# Recognition of ScpB by a helical minibinder

An arginine on a loop of the target marks this binding site, offering a positive charge and hydrogen-bond donors beside a partly nonpolar helical surface. The target was the SMC-Scp complex subunit ScpB from Acidobacteriota, and its partner was a 74-residue minibinder. All structures and outcomes described here were computed, and none came from an experiment.

Target sequence: MALVEALIFVADEPITAKLLAEVLDEERESIEAAIEEVVREYAERGSGLQLREIAGGWQLATRTELHDDVRKFLRTRPSAKLSLASLETLAVIAYKQPVTVPEILEIRGVQSASAIKTLLDKRLIVAKGRKEAVGRPMMYGTSKEFLVQFGLKDLSELPSIEDFEDLVQ

Starting binder: SRERLVRELRRLIRARLRRWRERYPGIPDEDLELVVALEVAGDVRDWPSEDGRPPFSDEEIERMVREVLAELQR

Computed backbone of the complex, before any changes:
């Protein structure tokens, strides 16, 4: 249990129960039980942190009910990572994926091309295959890194578009 | 050969530049260059190469788009 917590803390990305079981030479079920105990302990003591399933693995994160306050703090710092235009374009891709570049630009306008490039450079979106249409254009969608950066278990946790913009600000 | 791929890439870029300018006549050059570069990068992603990697980097494509656009404006 304490070792499981420590390994999750030092990792720079979500860790699967499978990897923890392999590293620790333990049964996966035992690792999952240890993870559940850590989840319960963080919740019971009212910690500002929680252990959450993110992108198919486990990672320490801030508590959900504190996200508005955490978001407010981060907005007052000069370290904003994505422009509003990039976030709005990311929202379109997240909710309409798989989508082609022309389709994104029809929704957001051609000025959003720089946002698409930024999202690719940051690996928040990736190629998802070719559309069966004239020209077989490449389609794009969100990456695993998108799930990690926004603290989502999987795409089913995407909120409404309006709430999404508040979440990523 | 790579020389043939370069000729085909430049031809594709020229066609895309004209098509996007026709659709959006007031498009700023910077936006036009990025749109075409993004679209072309997707189109050529699976063109043949020696090691299965894309035959052109995003940087090479962006540079070539700028070159072709400059040629078309003369």
């Amino acid at each position: 249990m304490a070792l499981v917590e420590a390994l999750i803390f030092v990792a720079d990305e979500p860790i699967t129960a499978k990897l923890l079981a392999e590293v620790l030479d333990e049964e996966r079920e035992s690792i999952e039980a240890a993870i559940e105990e850590v989840v319960r302990e963080y919740a019971e003591r009212g910690s500002g942190l929680q252990l959450r399933e993110i992108a198919g693995g486990w990672q320490l994160a801030t508590r959900t009910e504190l996200h508005d306050d955490v978001r407010k703090f981060l907005r007052t710092r000069p370290s904003a990572k994505l422009s509003l235009a990039s976030l709005e374009t990311l929202a379109v891709i997240a909710y309409k994926q798989p989508v082609t570049v022309p389709e994104i630009l029809e929704i957001r306008g051609v000025q959003s091309a720089s946002a698409i490039k930024t999202l690719l450079d940051k690996r928040l979106i990736v190629a998802k295959g070719r559309k069966e249409a004239v020209g077989r254009p490449m389609m794009y969608g969100t990456s695993k890194e998108f799930l990690v950066q926004f603290g989502l278990k999987d795409l089913s946790e995407l909120p409404s578009i309006e709430d999404f913009e508040d979440l990523v600000q | 050969s790579r020389e043939r791929l370069v000729r085909e890439l430049r031809r594709l870029i020229r066609a895309r530049l004209r098509r996007w300018r026709e659709r959006y006549p007031g498009i700023p050059d910077e936006d036009l260059e990025l749109v075409v570069a993004l679209e072309v990068a997707g189109d050529v992603r699976d063109w043949p190469s020696e090691d299965g990697r894309p035959p052109f980097s995003d940087e090479e494509i962006e540079r070539m788009v700028r070159e072709v656009l400059a040629e078309l404006q003369r």

Residues numbered above 100 belong to ScpB, and all others named here belong to the binder. Each round was compared with the best design so far, called the reference, and substitutions were carried forward only where stated.

## The binder's second helix and the arginine loop

Round 1 made the substitution L38I in the second helix, where leucine had rested against target A113 and I116. Predicted affinity increased, and the variant became the reference. Isoleucine still met I116 but touched K117 in place of A113. Branching closer to the backbone may have fitted the same nonpolar volume more neatly against the target helix.

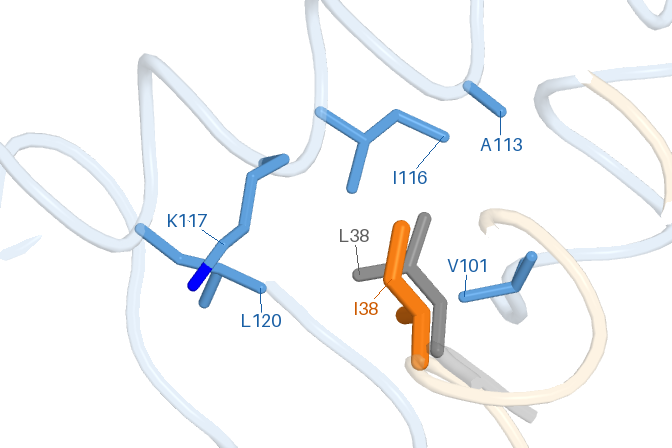
L38I beside target A113, I116 and K117, with the old side chain gray, the new one orange and target residues blue. The close-ups each come from a single predicted structure, whose polar contacts are dashed; the text counts only contacts that most of the models share.

Round 2 combined L34E, V35A and D46E. L34 had lain against A113 and S114, V35 had touched L105, and D46 had formed a salt bridge with the loop arginine, R130. The design ranked far worse and could not be placed reliably on the target. Partly burying a charge at position 34 was a plausible cause, though the substitutions were not separated.

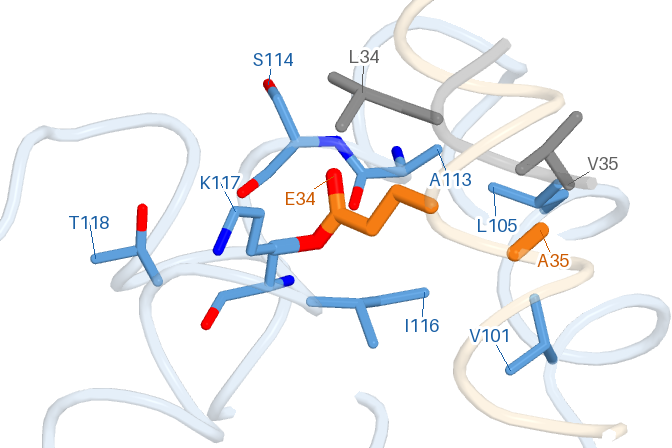
L34E and V35A with target L105, A113 and S114.

In round 3, D43Q replaced an aspartate whose backbone was hydrogen-bonded to R130. The modelled interface deteriorated. Glutamine kept that bond and added another to the backbone of G135, so the contacts did not explain the result.

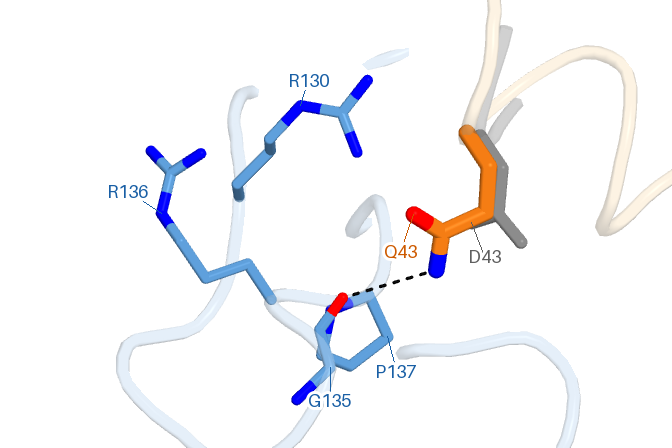
D43Q near target R130 and G135.

Round 4 tested R45Y, at an arginine lying against A127 and M138. The ranking stayed about the same. Tyrosine retained only the M138 contact, suggesting that contact with A127 mattered little.

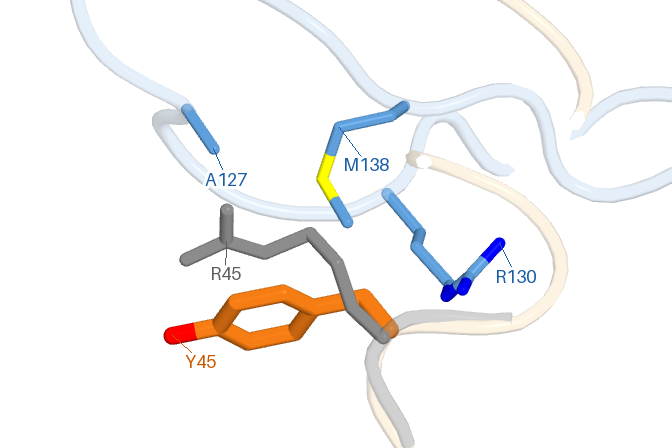
R45Y with target A127, R130 and M138.

## The nonpolar patch and its surroundings

Round 5 brought together W20F, Y24F and V44S. W20, in the first helix, had touched P102 and L105, while Y24, in the following loop, had touched V110. V44 had no consistent target partner. The variant ranked better, and all three substitutions entered the reference.

F20 added V101 to the tryptophan's contacts, F24 spread across P102, L105, E106 and V110, and S44 remained unengaged. Elsewhere, binder D31 reached A113 and V35 reached V101 and A113, while D46 lost its salt bridge. The phenyl rings, lacking polar groups, probably settled more fully onto this nonpolar patch, but no single substitution could be credited.

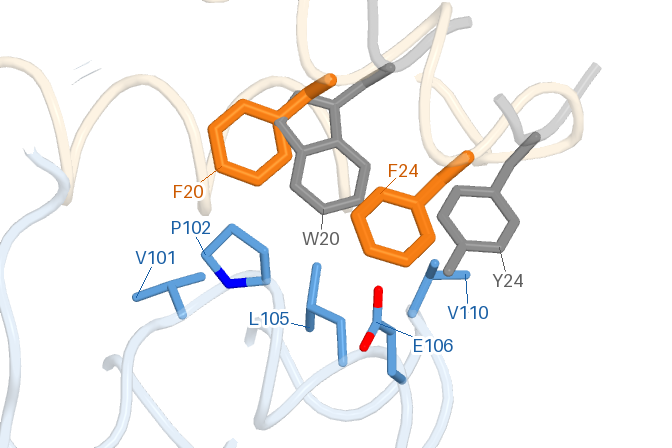
W20F and Y24F with target V101, P102, L105, E106 and V110.

Round 6 introduced R19H, R23T and E39L. R23 had touched P102 and paired with E106. R19 had only grazed V134 and G135, as E39 had V101, P137, M138 and Y140. Predicted affinity fell sharply, and the binder's position became uncertain. The polar side chains may have helped orient it, although their individual roles were unresolved.

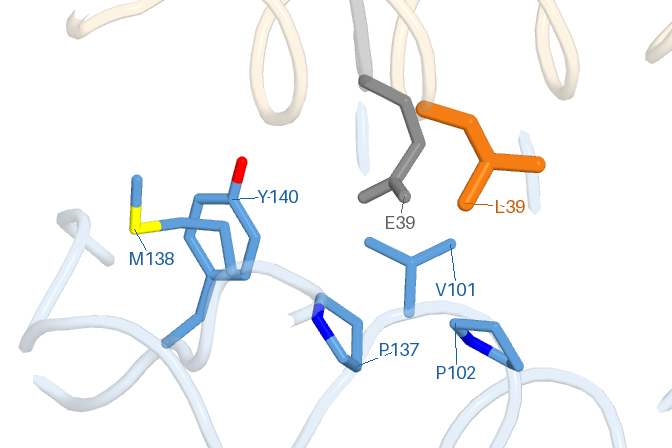
E39L near target V101, P137, M138 and Y140.

Round 7 reversed a charge with R23E, changing only the arginine that met P102 and E106. Predicted affinity was essentially unchanged. The salt bridge gave way to a like charge near E106, which suggested that this ion pair contributed little, perhaps because water screened it.

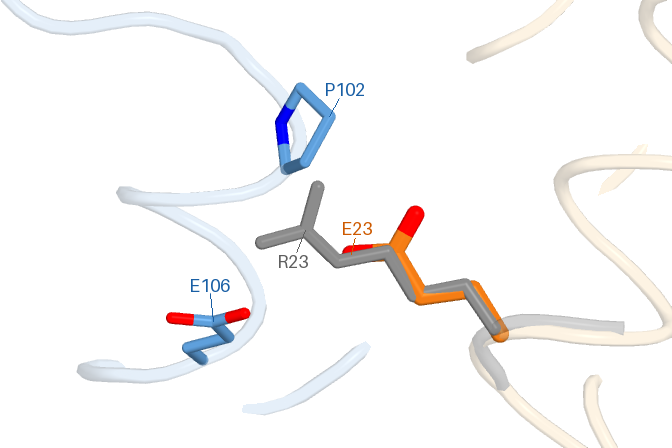
R23E beside target P102 and E106.

In round 8, I38R replaced the isoleucine then seated against I116, K117 and L120. The design ranked far worse, and no dependable binding arrangement emerged. A long cationic side chain was probably ill suited to a nonpolar surface bordered by a lysine.

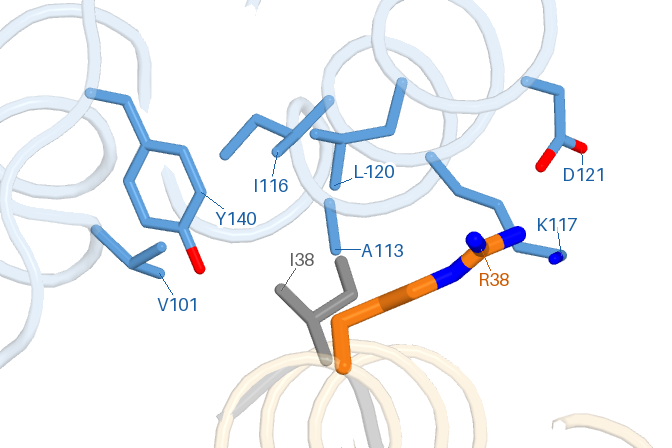
I38R, superimposed on the earlier design's pose, with target I116, K117 and L120.

Round 9 combined R16Y, F20S and E39A. F20 had covered V101, P102 and L105, whereas R16 had merely brushed G135, and E39 the surface around M138. The modelled interface deteriorated greatly. S20 and A39 made no lasting contacts, and Y16 only skimmed P137. Binder F24, D31 and V35 lost contact with P102, A113 and V101, respectively. New interactions of D43, R45 and D46 with M138, A127 and R130 did not compensate. Loss of the ring at position 20 seemed the likeliest cause, though it was not tested alone.

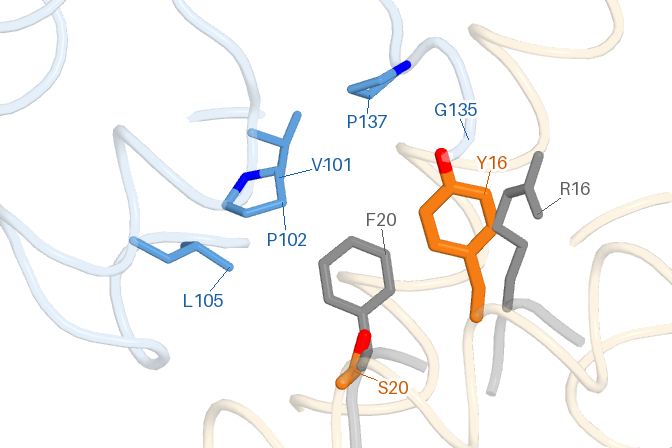
F20S and R16Y with target V101, P102, L105, G135 and P137.

## Around target R130 and M138

Round 10 tested D43P, at an aspartate that by then formed a salt bridge with R130. Predicted affinity decreased. Proline still touched the arginine but could not pair with its charge, and it may also have strained the binder's helix.

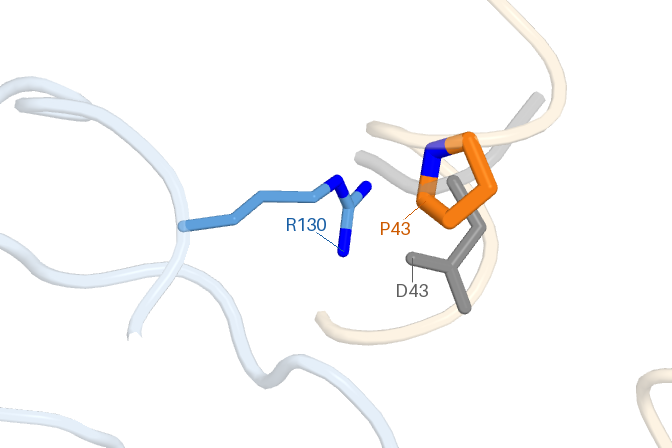
D43P beside target R130.

Round 11 applied D43Q to the same salt-bridging aspartate. The modelled interface improved, and the substitution was kept. Q43 hydrogen-bonded to R130 through its backbone and lay against R130 and M138. Binder R16 and E39 gained hydrogen bonds to the backbones of G135 and M138, respectively, and E39 also met P137. The same substitution had ranked worse in round 3, so its value depended on the changes from round 5, which may have shifted how the binder approached this loop.

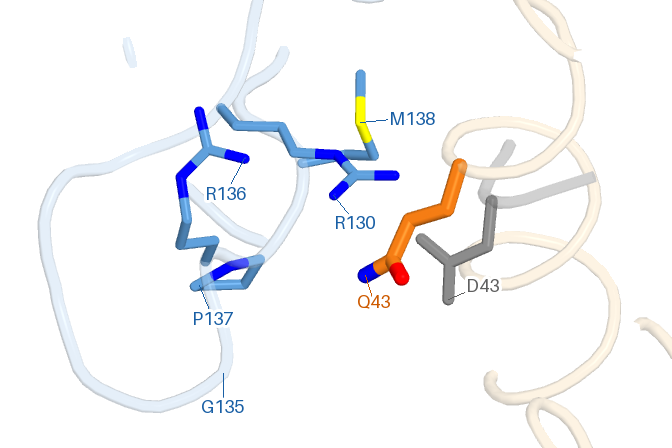
D43Q with target R130, G135, P137 and M138.

In round 12, D46E lengthened an aspartate that no longer had a regular target partner. The variant ranked about level with the reference. Glutamate formed a salt bridge with R130, but the cost of desolvating and ordering the side chains may have cancelled the attraction.

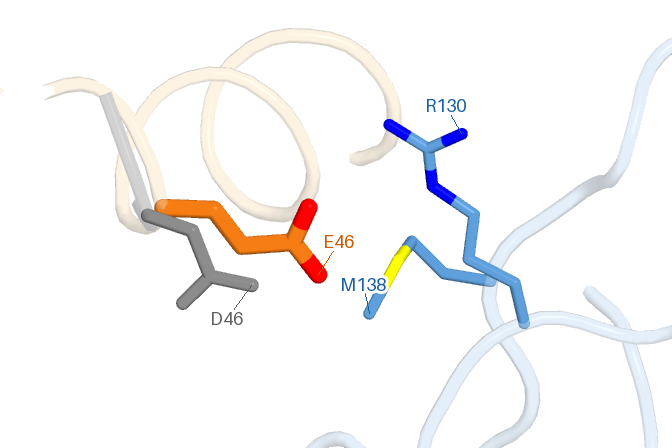
D46E near target R130 and M138.

## The helical surface from target V101 to K117

Round 13 made the substitutions F20R, F24L and L34M. The phenylalanines had together covered V101, P102, L105, E106 and V110, and L34 had met A113, S114 and K117. Predicted affinity dropped steeply, leaving no trustworthy model of the complex. Removing both rings and bringing a charge to the nonpolar patch probably contributed, while the methionine's effect could not be distinguished.

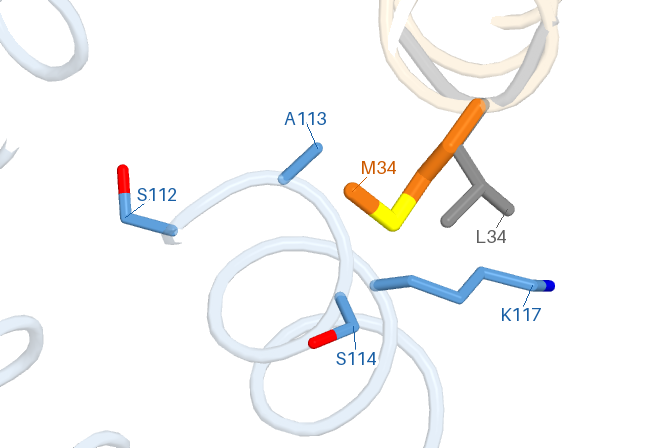
L34M, overlaid on the earlier design's pose, with target A113, S114 and K117.

Round 14 tested F24I alone, replacing the ring that spanned P102, L105, E106 and V110. The variant ranked far worse, and its placement was unreliable. Hydrophobicity was apparently insufficient here, since isoleucine lacks the reach and flat face of phenylalanine.

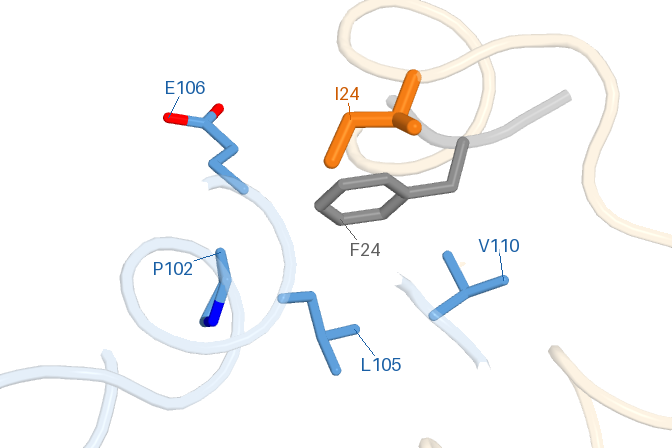
F24I, superimposed on the earlier design's pose, with target P102, L105, E106 and V110.

In round 15, D31Y enlarged a second-helix residue that had touched A113. The substitution was expected to reduce affinity. Tyrosine reached V110 and Q111 as well as A113, so the broader contact gave no clear reason for the decline.

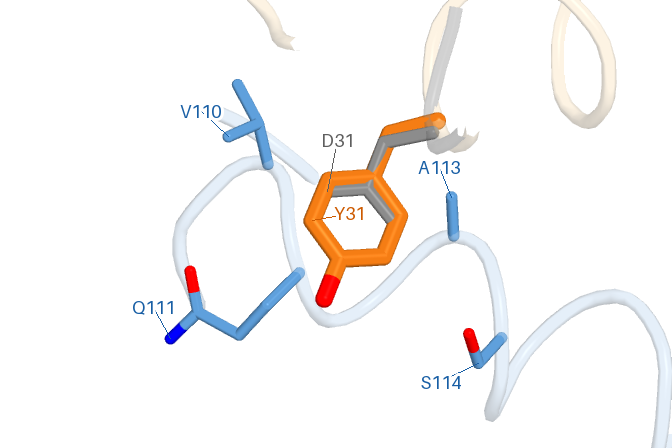
D31Y beside target V110, Q111 and A113.

Round 16, F24G, removed the side chain lying across P102, L105, E106 and V110. A large decrease in predicted affinity followed, with no well-defined position for the binder. As with isoleucine, the missing ring was the probable cause, and glycine may also have loosened the loop.

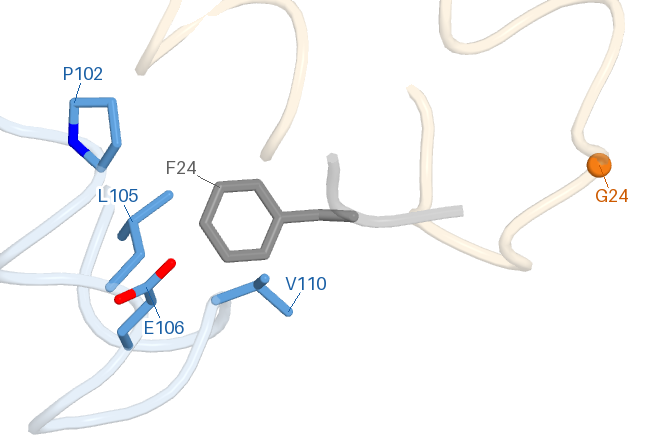
F24G, overlaid on the earlier design's pose, with target P102, L105, E106 and V110.

Round 17 tested V35A, at a valine in contact with V101, L105 and A113. The design ranked better and became the reference. Alanine only grazed those residues, while binder D31 gained contact with V110 and I38 lost it with L120. The smaller side chain may have let the helix settle differently. This result cast suspicion on L34E in round 2, since D46E had also been tolerated alone, although the backgrounds differed.

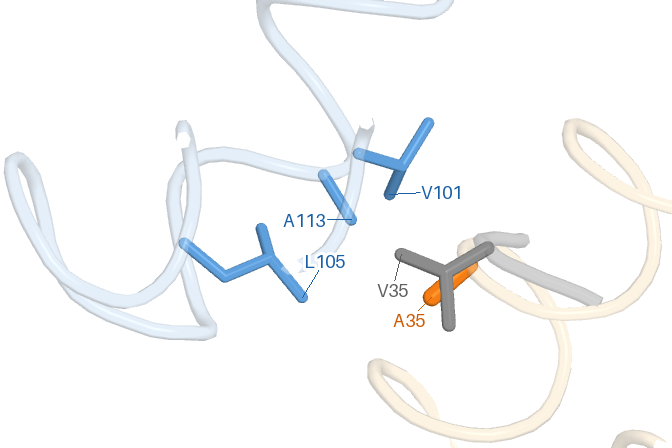
V35A with target V101, L105 and A113.

## The interface as a whole

The best design was that of round 17, carrying W20F, Y24F, V35A, L38I, D43Q and V44S. It ranked far better than the starting binder, and its interface was predicted with confidence.

Final binder: SRERLVRELRRLIRARLRRFRERFPGIPDEDLELAVAIEVAGQSRDWPSEDGRPPFSDEEIERMVREVLAELQR

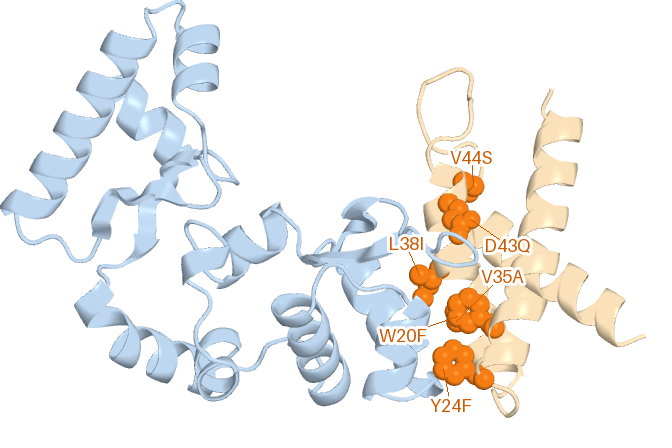
The final complex, with ScpB pale blue, the binder pale orange and side chains that differ from the start as orange spheres.

The predictions favored phenylalanines at binder positions 20 and 24, over the target patch of V101, P102, L105 and V110, with the clearest evidence at position 24. Along the second helix they favored a small residue at 35 and isoleucine at 38, against I116 and K117. Leucine remained at 34, though it was never varied alone.

At the target's R130 loop, the preferred model used polar side chains. Q43 met R130 and M138, an advantage seen only after round 5, while R16 and E39 hydrogen-bonded to the target backbone. Salt bridges from positions 23 and 46 made little difference to predicted affinity, and those from D58 and E62 to K117 went untested.

The predictions argued against losing the ring at 24, and against arginine at 38, proline at 43 or tyrosine at 31. Less directly, they disfavored polar residues at 20 and a charge at 34. Well-fitted nonpolar side chains appeared to matter more than simply adding contacts.